# Side-chain substitutions in a minibinder against an Ekhidna IPExxxVDY family protein

The site on this IPExxxVDY family protein from Ekhidna posed a problem of mixed chemistry. Its strands and loops presented aliphatic and aromatic side chains among lysines and carboxylates, so a binder had to cover nonpolar surface without stripping water from charges it could not pair.

Target sequence: MKKTKLDGGYSLDFDLIGLVCNKKEYKLAWHLNEAMKISLKKQDDIRISYADNTSILISNYLFETDYLQIELLQNKLVGGGSMKNQLLIPELKQFDFLLKFKDETEELTSENVSAIIKGIPIIEYAMRLNFDTLKSKENLLY

Starting 80-residue minibinder: GIQALKSLISKLKRKRNRRRARKFLAATKYAMSEGAAIDAAQLLQTGLNLARRKLYRELKGLPDDDDEDEDEDDEDDDDQ

This is the structural model for those sequences.
Amino acid sequence: MKKTKLDGGYSLDFDLIGLVCNKKEYKLAWHLNEAMKISLKKQDDIRISYADNTSILISNYLFETDYLQIELLQNKLVGGGSMKNQLLIPELKQFDFLLKFKDETEELTSENVSAIIKGIPIIEYAMRLNFDTLKSKENLLY
Amino acid sequence: GIQALKSLISKLKRKRNRRRARKFLAATKYAMSEGAAIDAAQLLQTGLNLARRKLYRELKGLPDDDDEDEDEDDEDDDDQ
């Protein structure tokens, strides 16, 4: 399709929750699956390429149905050891992971999800994030 | 509140513990800037609890009590 809606009908219409968790991504995914009754599965790293020939790799887990998409994203970029301090969203360095989701049925809300995941012992804190105010928000539009 | 957490952070000698406590300070400030007063209060309390527990363990010479082995770098404070 050559023309798309300028208000970004598919990439700007999601909820974002920040997670403070000092455990590994696979442990967090397992606990999220149990608590939310979903099946996050590790995916190939997401590559975002920029015009200056640089790229970043994003570690992610995905659960997707016809009406629901949930992604668990690690804020620390894959391969960050070679390029120290590389974060997916640098202005949110206090959050170790991001939970990105869109439910077209609107049954799953940020409030519901936050309440569920705050009950998970390995998650030290979870809070709703305001996507529109992020300087690095383009990194979430893949 | 926030001054109490800042005071506790200044007393922590282990870089890993300071970094963890600073994370809650930053998250508290972020929640305040977003008008999320309940989140800010909860983050601050969590940070205070963490900082007090870590300080107690440092003063007693005890090892850290969490399995946080995935912190890849115990980098110093030259993060400018």

All structures and binding effects described here were computed rather than measured.

In the starting model, binder helix 2 lay against target V20, L92, Q94, F95, M127 and L129, with salt bridges to target D96 and E124. Helix 3 met target Y125 and M127, and an acidic tail reached target K76. Each variant was made from the current lead, initially the starting design. Substitutions always refer to binder positions.

## 1. Y30F/E34H/A36V/Q42Y

Binder Y30 rested against target L92, F95, M127 and L129, and binder Q42 hydrogen-bonded to target Y125. Binder E34 grazed target N130 and T133, as A36 did target M127. The variant gave a large predicted loss and could not be placed reliably. Removing the Y30 hydroxyl or the Q42 amide may have contributed, but neither was tested alone.

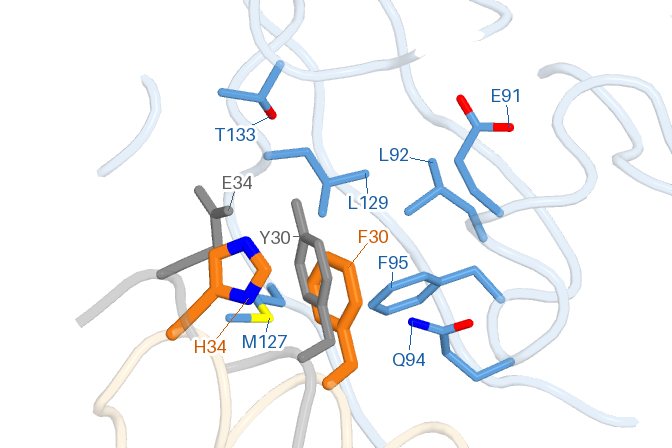
Y30F and E34H near target L92, F95, M127 and T133, with old side chains gray, new ones orange and target residues blue. Throughout, dashed lines are the polar contacts of just the one model drawn; the text counts only contacts that most of the models share.

## 2. K23D

Binder K23, on helix 2, lay along target Q94 and formed a salt bridge with target D96. Aspartate was predicted to destabilize the complex severely. No dependable pose emerged, but the reversal probably turned an ion pair into repulsion between carboxylates.

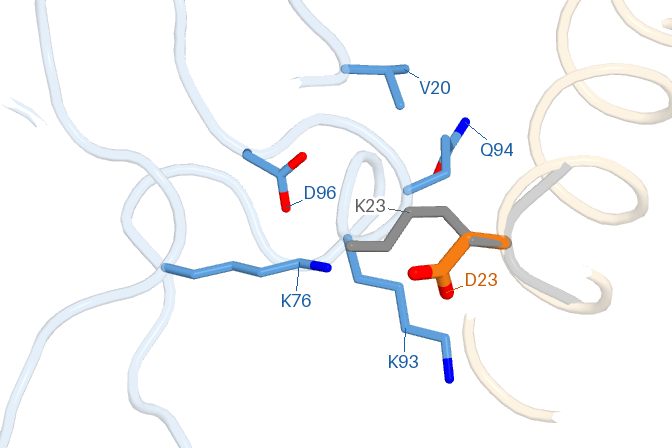
K23D beside target Q94 and D96.

## 3. F24N/Y30V/D39M/T46R

Binder F24 contacted target V20 and E124, and Y30 covered the patch around target L92. On helix 3, D39 hydrogen-bonded to target Y125 and T46 skimmed target E124. The modelled interaction became much weaker, with no settled binding mode. Losing two aromatic rings plausibly reduced nonpolar burial, although the helix 3 changes may have shared the blame.

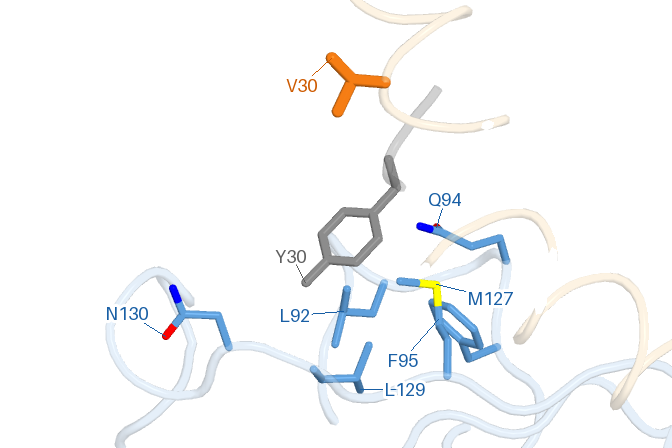
Y30V overlaid on the earlier pose, near target L92, F95, M127 and L129.

## 4. D39A/E72D

Besides its hydrogen bond, binder D39 lay against target Y125 and M127, while E72 in the tail paired with target K76. Shortening both was expected to reduce affinity sharply, and the binder's position became uncertain. Alanine cannot hydrogen-bond through its side chain, whereas E72D preserved the charge, making D39A the likelier cause.

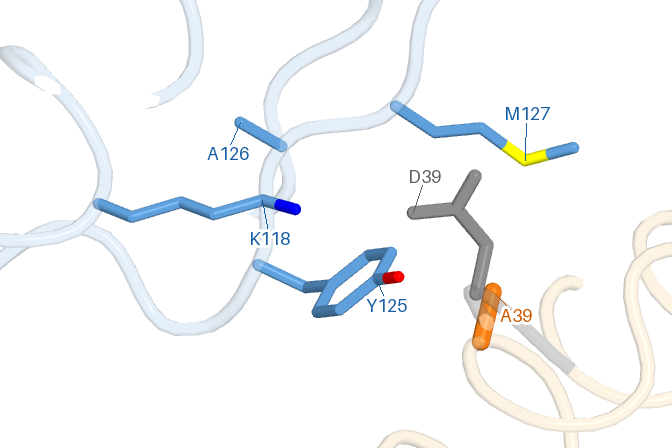
D39A near target K118, Y125 and M127.

## 5. D39Y

Binder D39, seated by target Y125 and M127, was now replaced alone. This variant was predicted to bind far more weakly and yielded no trustworthy contacts. The position apparently suited a compact carboxylate, either because the ring was too bulky or because aspartate's polar interactions were needed.

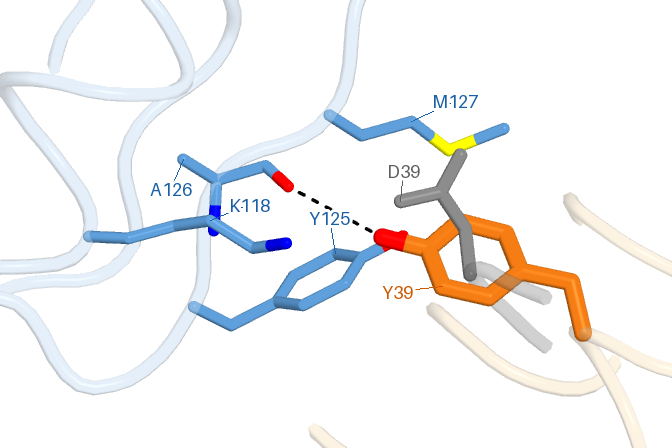
D39Y alongside target Y125, A126 and M127.

## 6. D39A/L43A

Binder D39 and L43, one turn apart on helix 3, both touched target Y125. A large predicted loss followed their truncation, leaving the complex poorly defined. Since every earlier variant lacking D39 had also fared badly, the result said little about L43A itself.

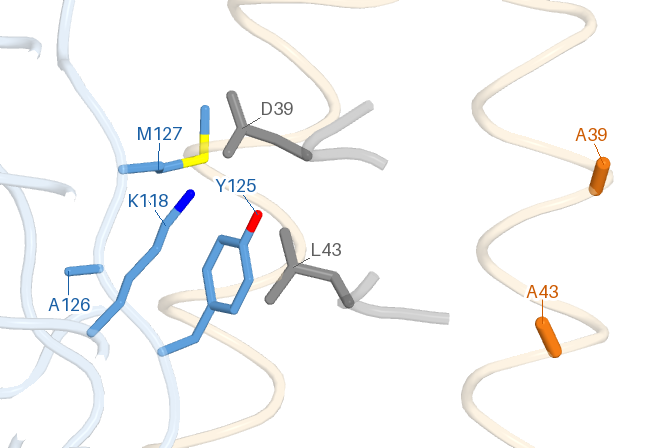
D39A and L43A superimposed on the earlier pose, by target K118, Y125 and M127.

## 7. F24Y/Y30L/A36D/L43K

Binder F24 and Y30 supplied helix 2's aromatic contacts, A36 brushed target M127, and L43 leaned on target Y125. Together the substitutions were predicted to destabilize the complex greatly. No reliable geometry was obtained, but placing two charges beside largely nonpolar side chains while deleting the Y30 ring could have been costly.

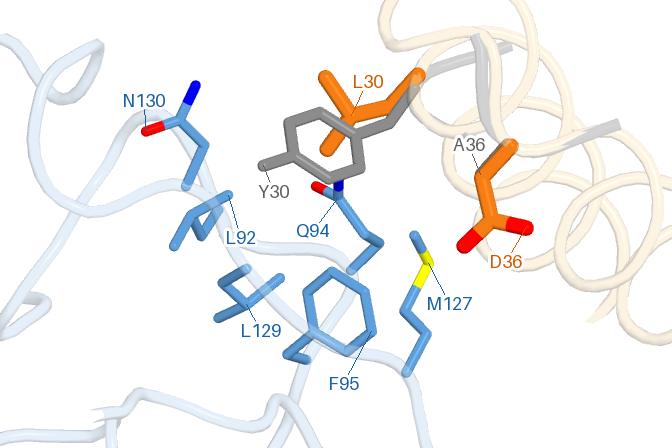
Y30L and A36D laid onto the earlier pose, near target L92, M127 and L129.

## 8. A26L/Q42E

Binder A26, on helix 2, scarcely reached target Q94, while Q42 on helix 3 touched and hydrogen-bonded to target Y125. The pair produced a predicted gain, and this variant became the current lead.

Binder L26 now lay against target K93 and Q94. Binder E42 kept both interactions with target Y125 and added a salt bridge to target K118. Leucine's longer reach probably let it cover the methylene groups of these polar loop residues, while glutamate supplied a complementary charge with little change in shape. Their separate contributions were not resolved.

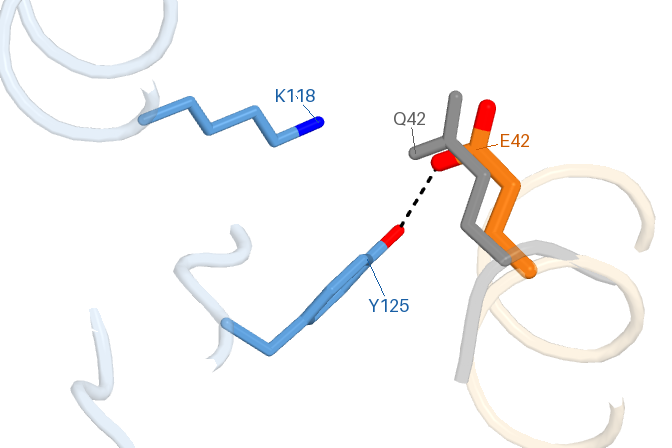
Q42E with target K118 and Y125.

## 9. K23R

Binder K23 combined a contact with target Q94 and an ion pair with target D96. With arginine, the modelled interaction was weaker than in the current lead. The salt bridge survived but the Q94 contact did not, suggesting that positive charge alone was insufficient and that lysine's slimmer end fitted better than a broad guanidinium group.

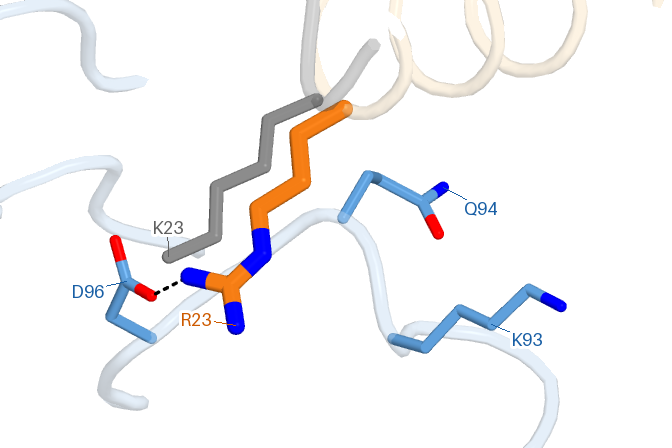
K23R near target K93, Q94 and D96.

## 10. K29P

Binder K29 sat in helix 2 without a persistent target partner. Proline there was expected to reduce affinity greatly, and no credible docking arrangement remained. Lacking a backbone amide hydrogen, proline probably distorted the helix that presented the neighbouring L26 and Y30.

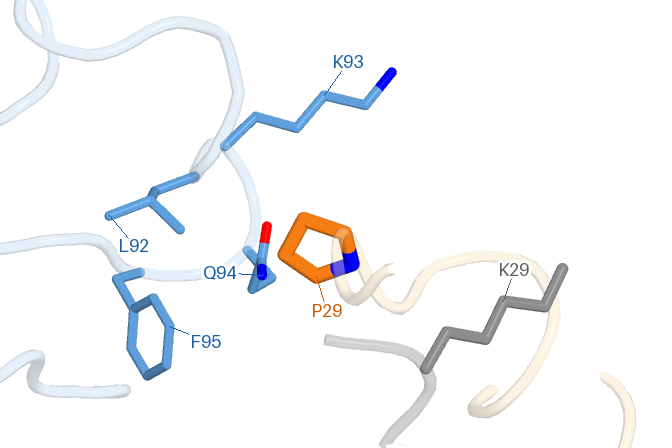
K29P overlaid on the earlier pose, with target L92, K93, Q94 and F95.

## 11. F24Y/D39L/E42R/D71S

Binder F24 met target V20 and E124, D39 and E42 engaged target Y125, and E42 also paired with target K118. Tail residue D71 had no stable contact. The variant was predicted to bind much more weakly, and its orientation was unresolved. Loss of D39 and repulsion between binder R42 and target K118 were both plausible causes.

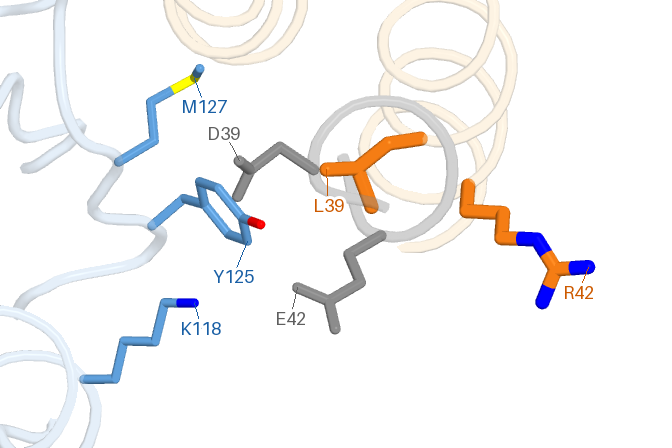
E42R and D39L placed on the earlier pose, beside target K118, Y125 and M127.

## 12. T46I

Binder T46, on helix 3, made only glancing contact with target E124. Isoleucine was predicted to stabilize the complex and was carried into the current lead.

Binder I46 settled against target Y125, and a salt bridge appeared between binder D67 and target K23. Exchanging threonine's hydroxyl for an ethyl group likely offered the tyrosine ring a better nonpolar partner, although the tail contact may also have helped.

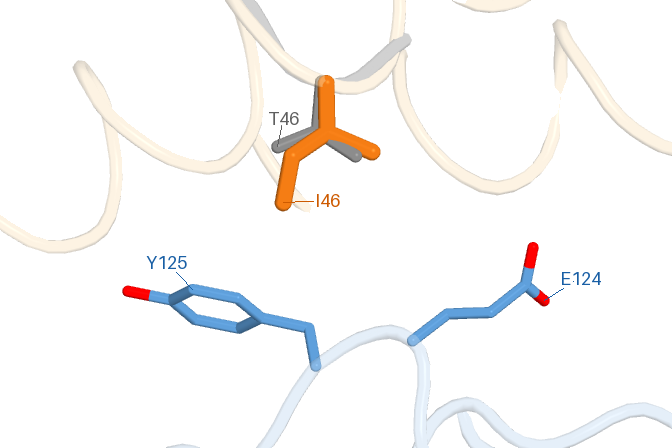
T46I next to target E124 and Y125.

## 13. N17S/E42Q/L43A/I46V

Binder N17 had no lasting target contact. Binder E42, L43 and I46 all touched target Y125, with E42 also bridging to target K118. The combination was expected to enhance affinity, and it became the current lead.

Binder Q42 hydrogen-bonded to target K118, A43 still contacted target Y125, V46 only grazed target E124, and S17 remained unengaged. On helix 2, F24 and A27 gained contact with target Y125, and R20 with target N22. Binder Y30 lost target F95, and both Y30 and E34 lost hydrogen bonds to target N130. Smaller side chains on helix 3 may have let helix 2 close in on Y125, but no single substitution could be credited.

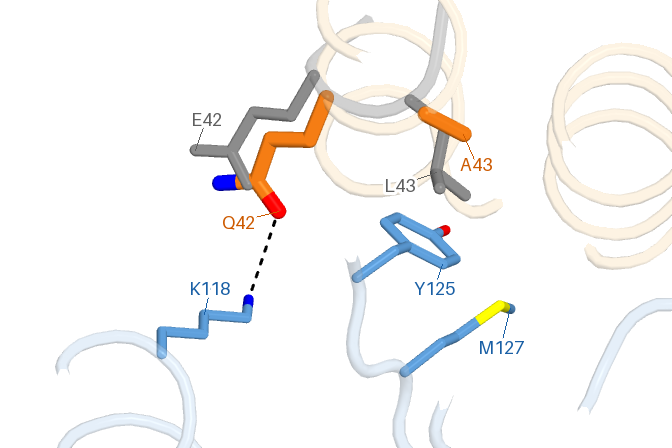
E42Q and L43A near target K118, Y125 and M127.

## 14. R20M/V46A/D73E/D77S

Binder R20 touched target N22 and paired with target E124, while binder D73 paired with target K76. Binder V46 and D77 lightly brushed target E124 and N85, respectively. The outcome was a predicted loss. Binder M20 retained the N22 contact and A46 stayed marginal, but E73 and S77 held no regular partner. The disappearance of two salt bridges offered the simplest explanation.

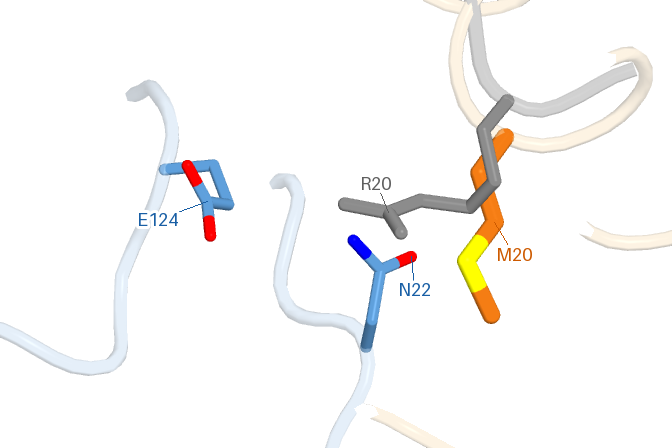
R20M beside target N22 and E124.

## 15. K23S/D39E/L48Y/D73E

Binder K23 and D73 formed salt bridges with target D96 and K76, D39 had a backbone hydrogen bond with target Y125, and L48 made no consistent contact. The modelled interaction weakened greatly.

Binder S23 still touched target Q94 and E39 target M127, while E73 merely skimmed target K24 and Y48 stayed free. Both salt bridges and the Y125 hydrogen bond were gone, as was the bond from binder Q42 to target K118. These polar losses probably acted together.

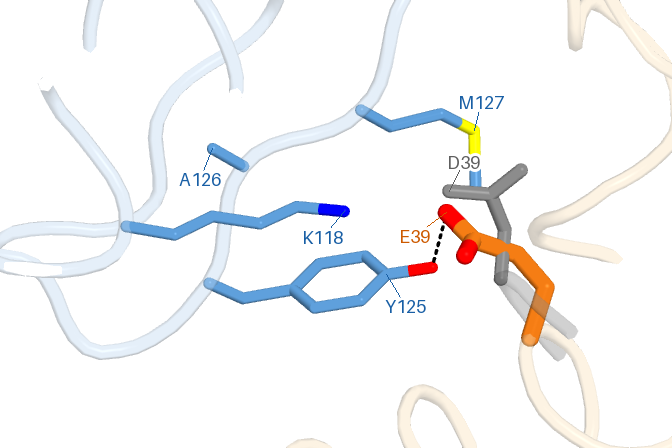
D39E with target K118, Y125 and M127.

## 16. F24R/L50N

Binder F24 was nestled among target V20, E124 and Y125, whereas L50 hardly reached target E124. This variant was predicted to destabilize the complex severely and had no well-defined pose. Although arginine could in principle pair with E124, it was probably a poor replacement for a phenyl ring against valine and tyrosine.

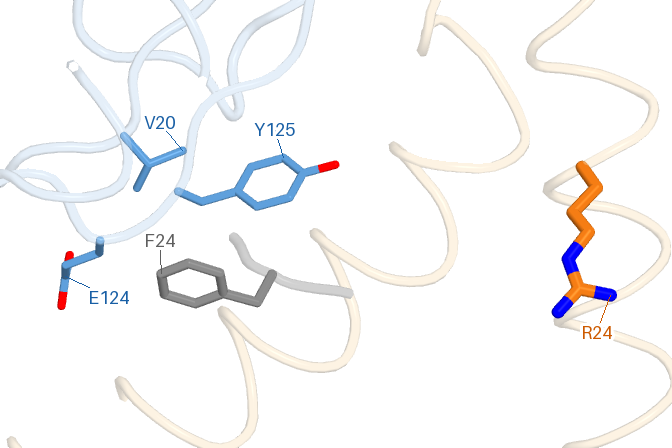
F24R superimposed on the earlier pose, among target V20, E124 and Y125.

## 17. Y30A/D73S

Binder Y30 covered target L92, M127 and L129, and binder D73 paired with target K76. Affinity was expected to fall steeply. Binder A30 and S73 made only faint contact with target Q94 and N85, respectively, while binder L26 lost target Q94 and E34 lost target M127. Uncovering the hydrophobic patch was a likely cause, compounded by the missing ion pair.

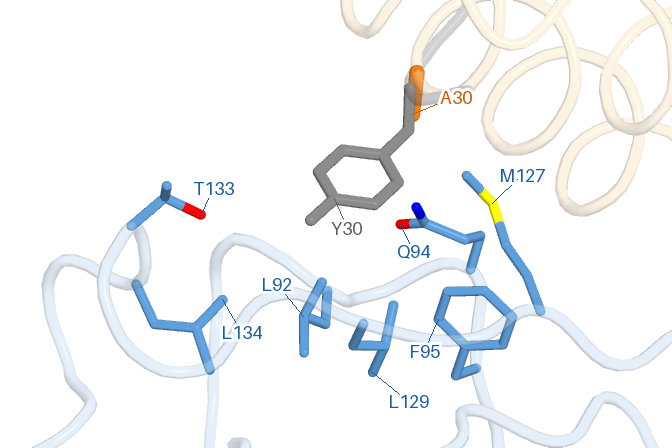
Y30A facing target L92, Q94, M127 and L129.

## 18. F24V/L26E

Binder F24 contacted target V20, E124 and Y125, and binder L26 lay on target K93 and Q94. The variant was predicted to bind far more weakly than the current lead. Binder V24 only just reached target E124, and E26 kept Q94 but formed no salt bridge with target K93. Valine was probably too short to fill the ring's place, and new contacts elsewhere, including binder L50 with target E124, did not compensate.

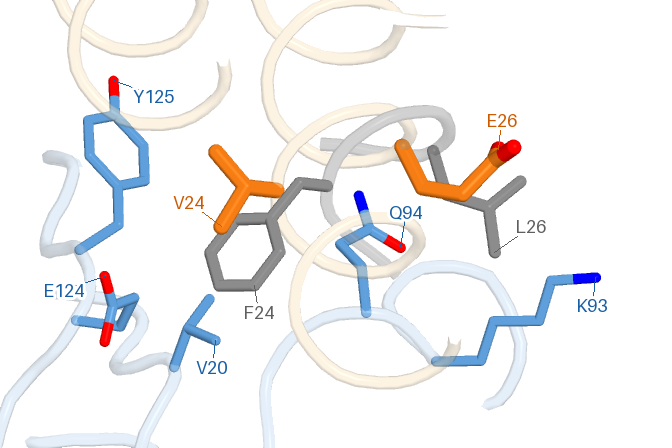
F24V and L26E near target V20, K93, Q94, E124 and Y125.

## The best design and what the predictions favored

Variant 13 was the best overall and was predicted to bind far more tightly than the starting design, with a confidently modelled interface. Its net substitutions were N17S/A26L/L43A/T46V, position 42 having returned to glutamine.

Final sequence: GIQALKSLISKLKRKRSRRRARKFLLATKYAMSEGAAIDAAQALQVGLNLARRKLYRELKGLPDDDDEDEDEDDEDDDDQ

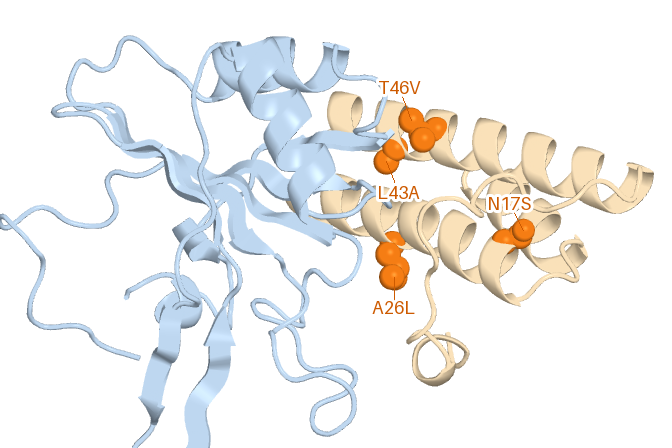
The whole final complex, with the target pale blue, the binder pale orange and side chains that differ from the start as orange spheres.

On binder helix 2, the predictions favored two aromatic anchors: F24 against target V20, E124 and Y125, and Y30 over target L92, M127 and L129. Neither was replaced alone, but every variant altering either showed a large predicted loss. Binder L26 extended the nonpolar contact to target K93 and Q94, with the small A27 and A31 fitting close to the target. Binder R20 and K23 supplied positive charges for target E124 and D96, and lysine was preferred to arginine at position 23.

On helix 3, the models favored aspartate at position 39 and a polar partner for target K118, glutamine or glutamate, at 42. Nonpolar residues suited 43 and 46, where alanine and valine served in the best combination. In the tail, binder D69 and D73 offered carboxylates to target K27 and K76.

The predictions argued against an acidic residue facing target D96, a bulky replacement for binder D39 and proline within helix 2. Less directly, they also disfavored shrinking either aromatic anchor, putting a charge at binder position 24, or giving up the surrounding salt bridges.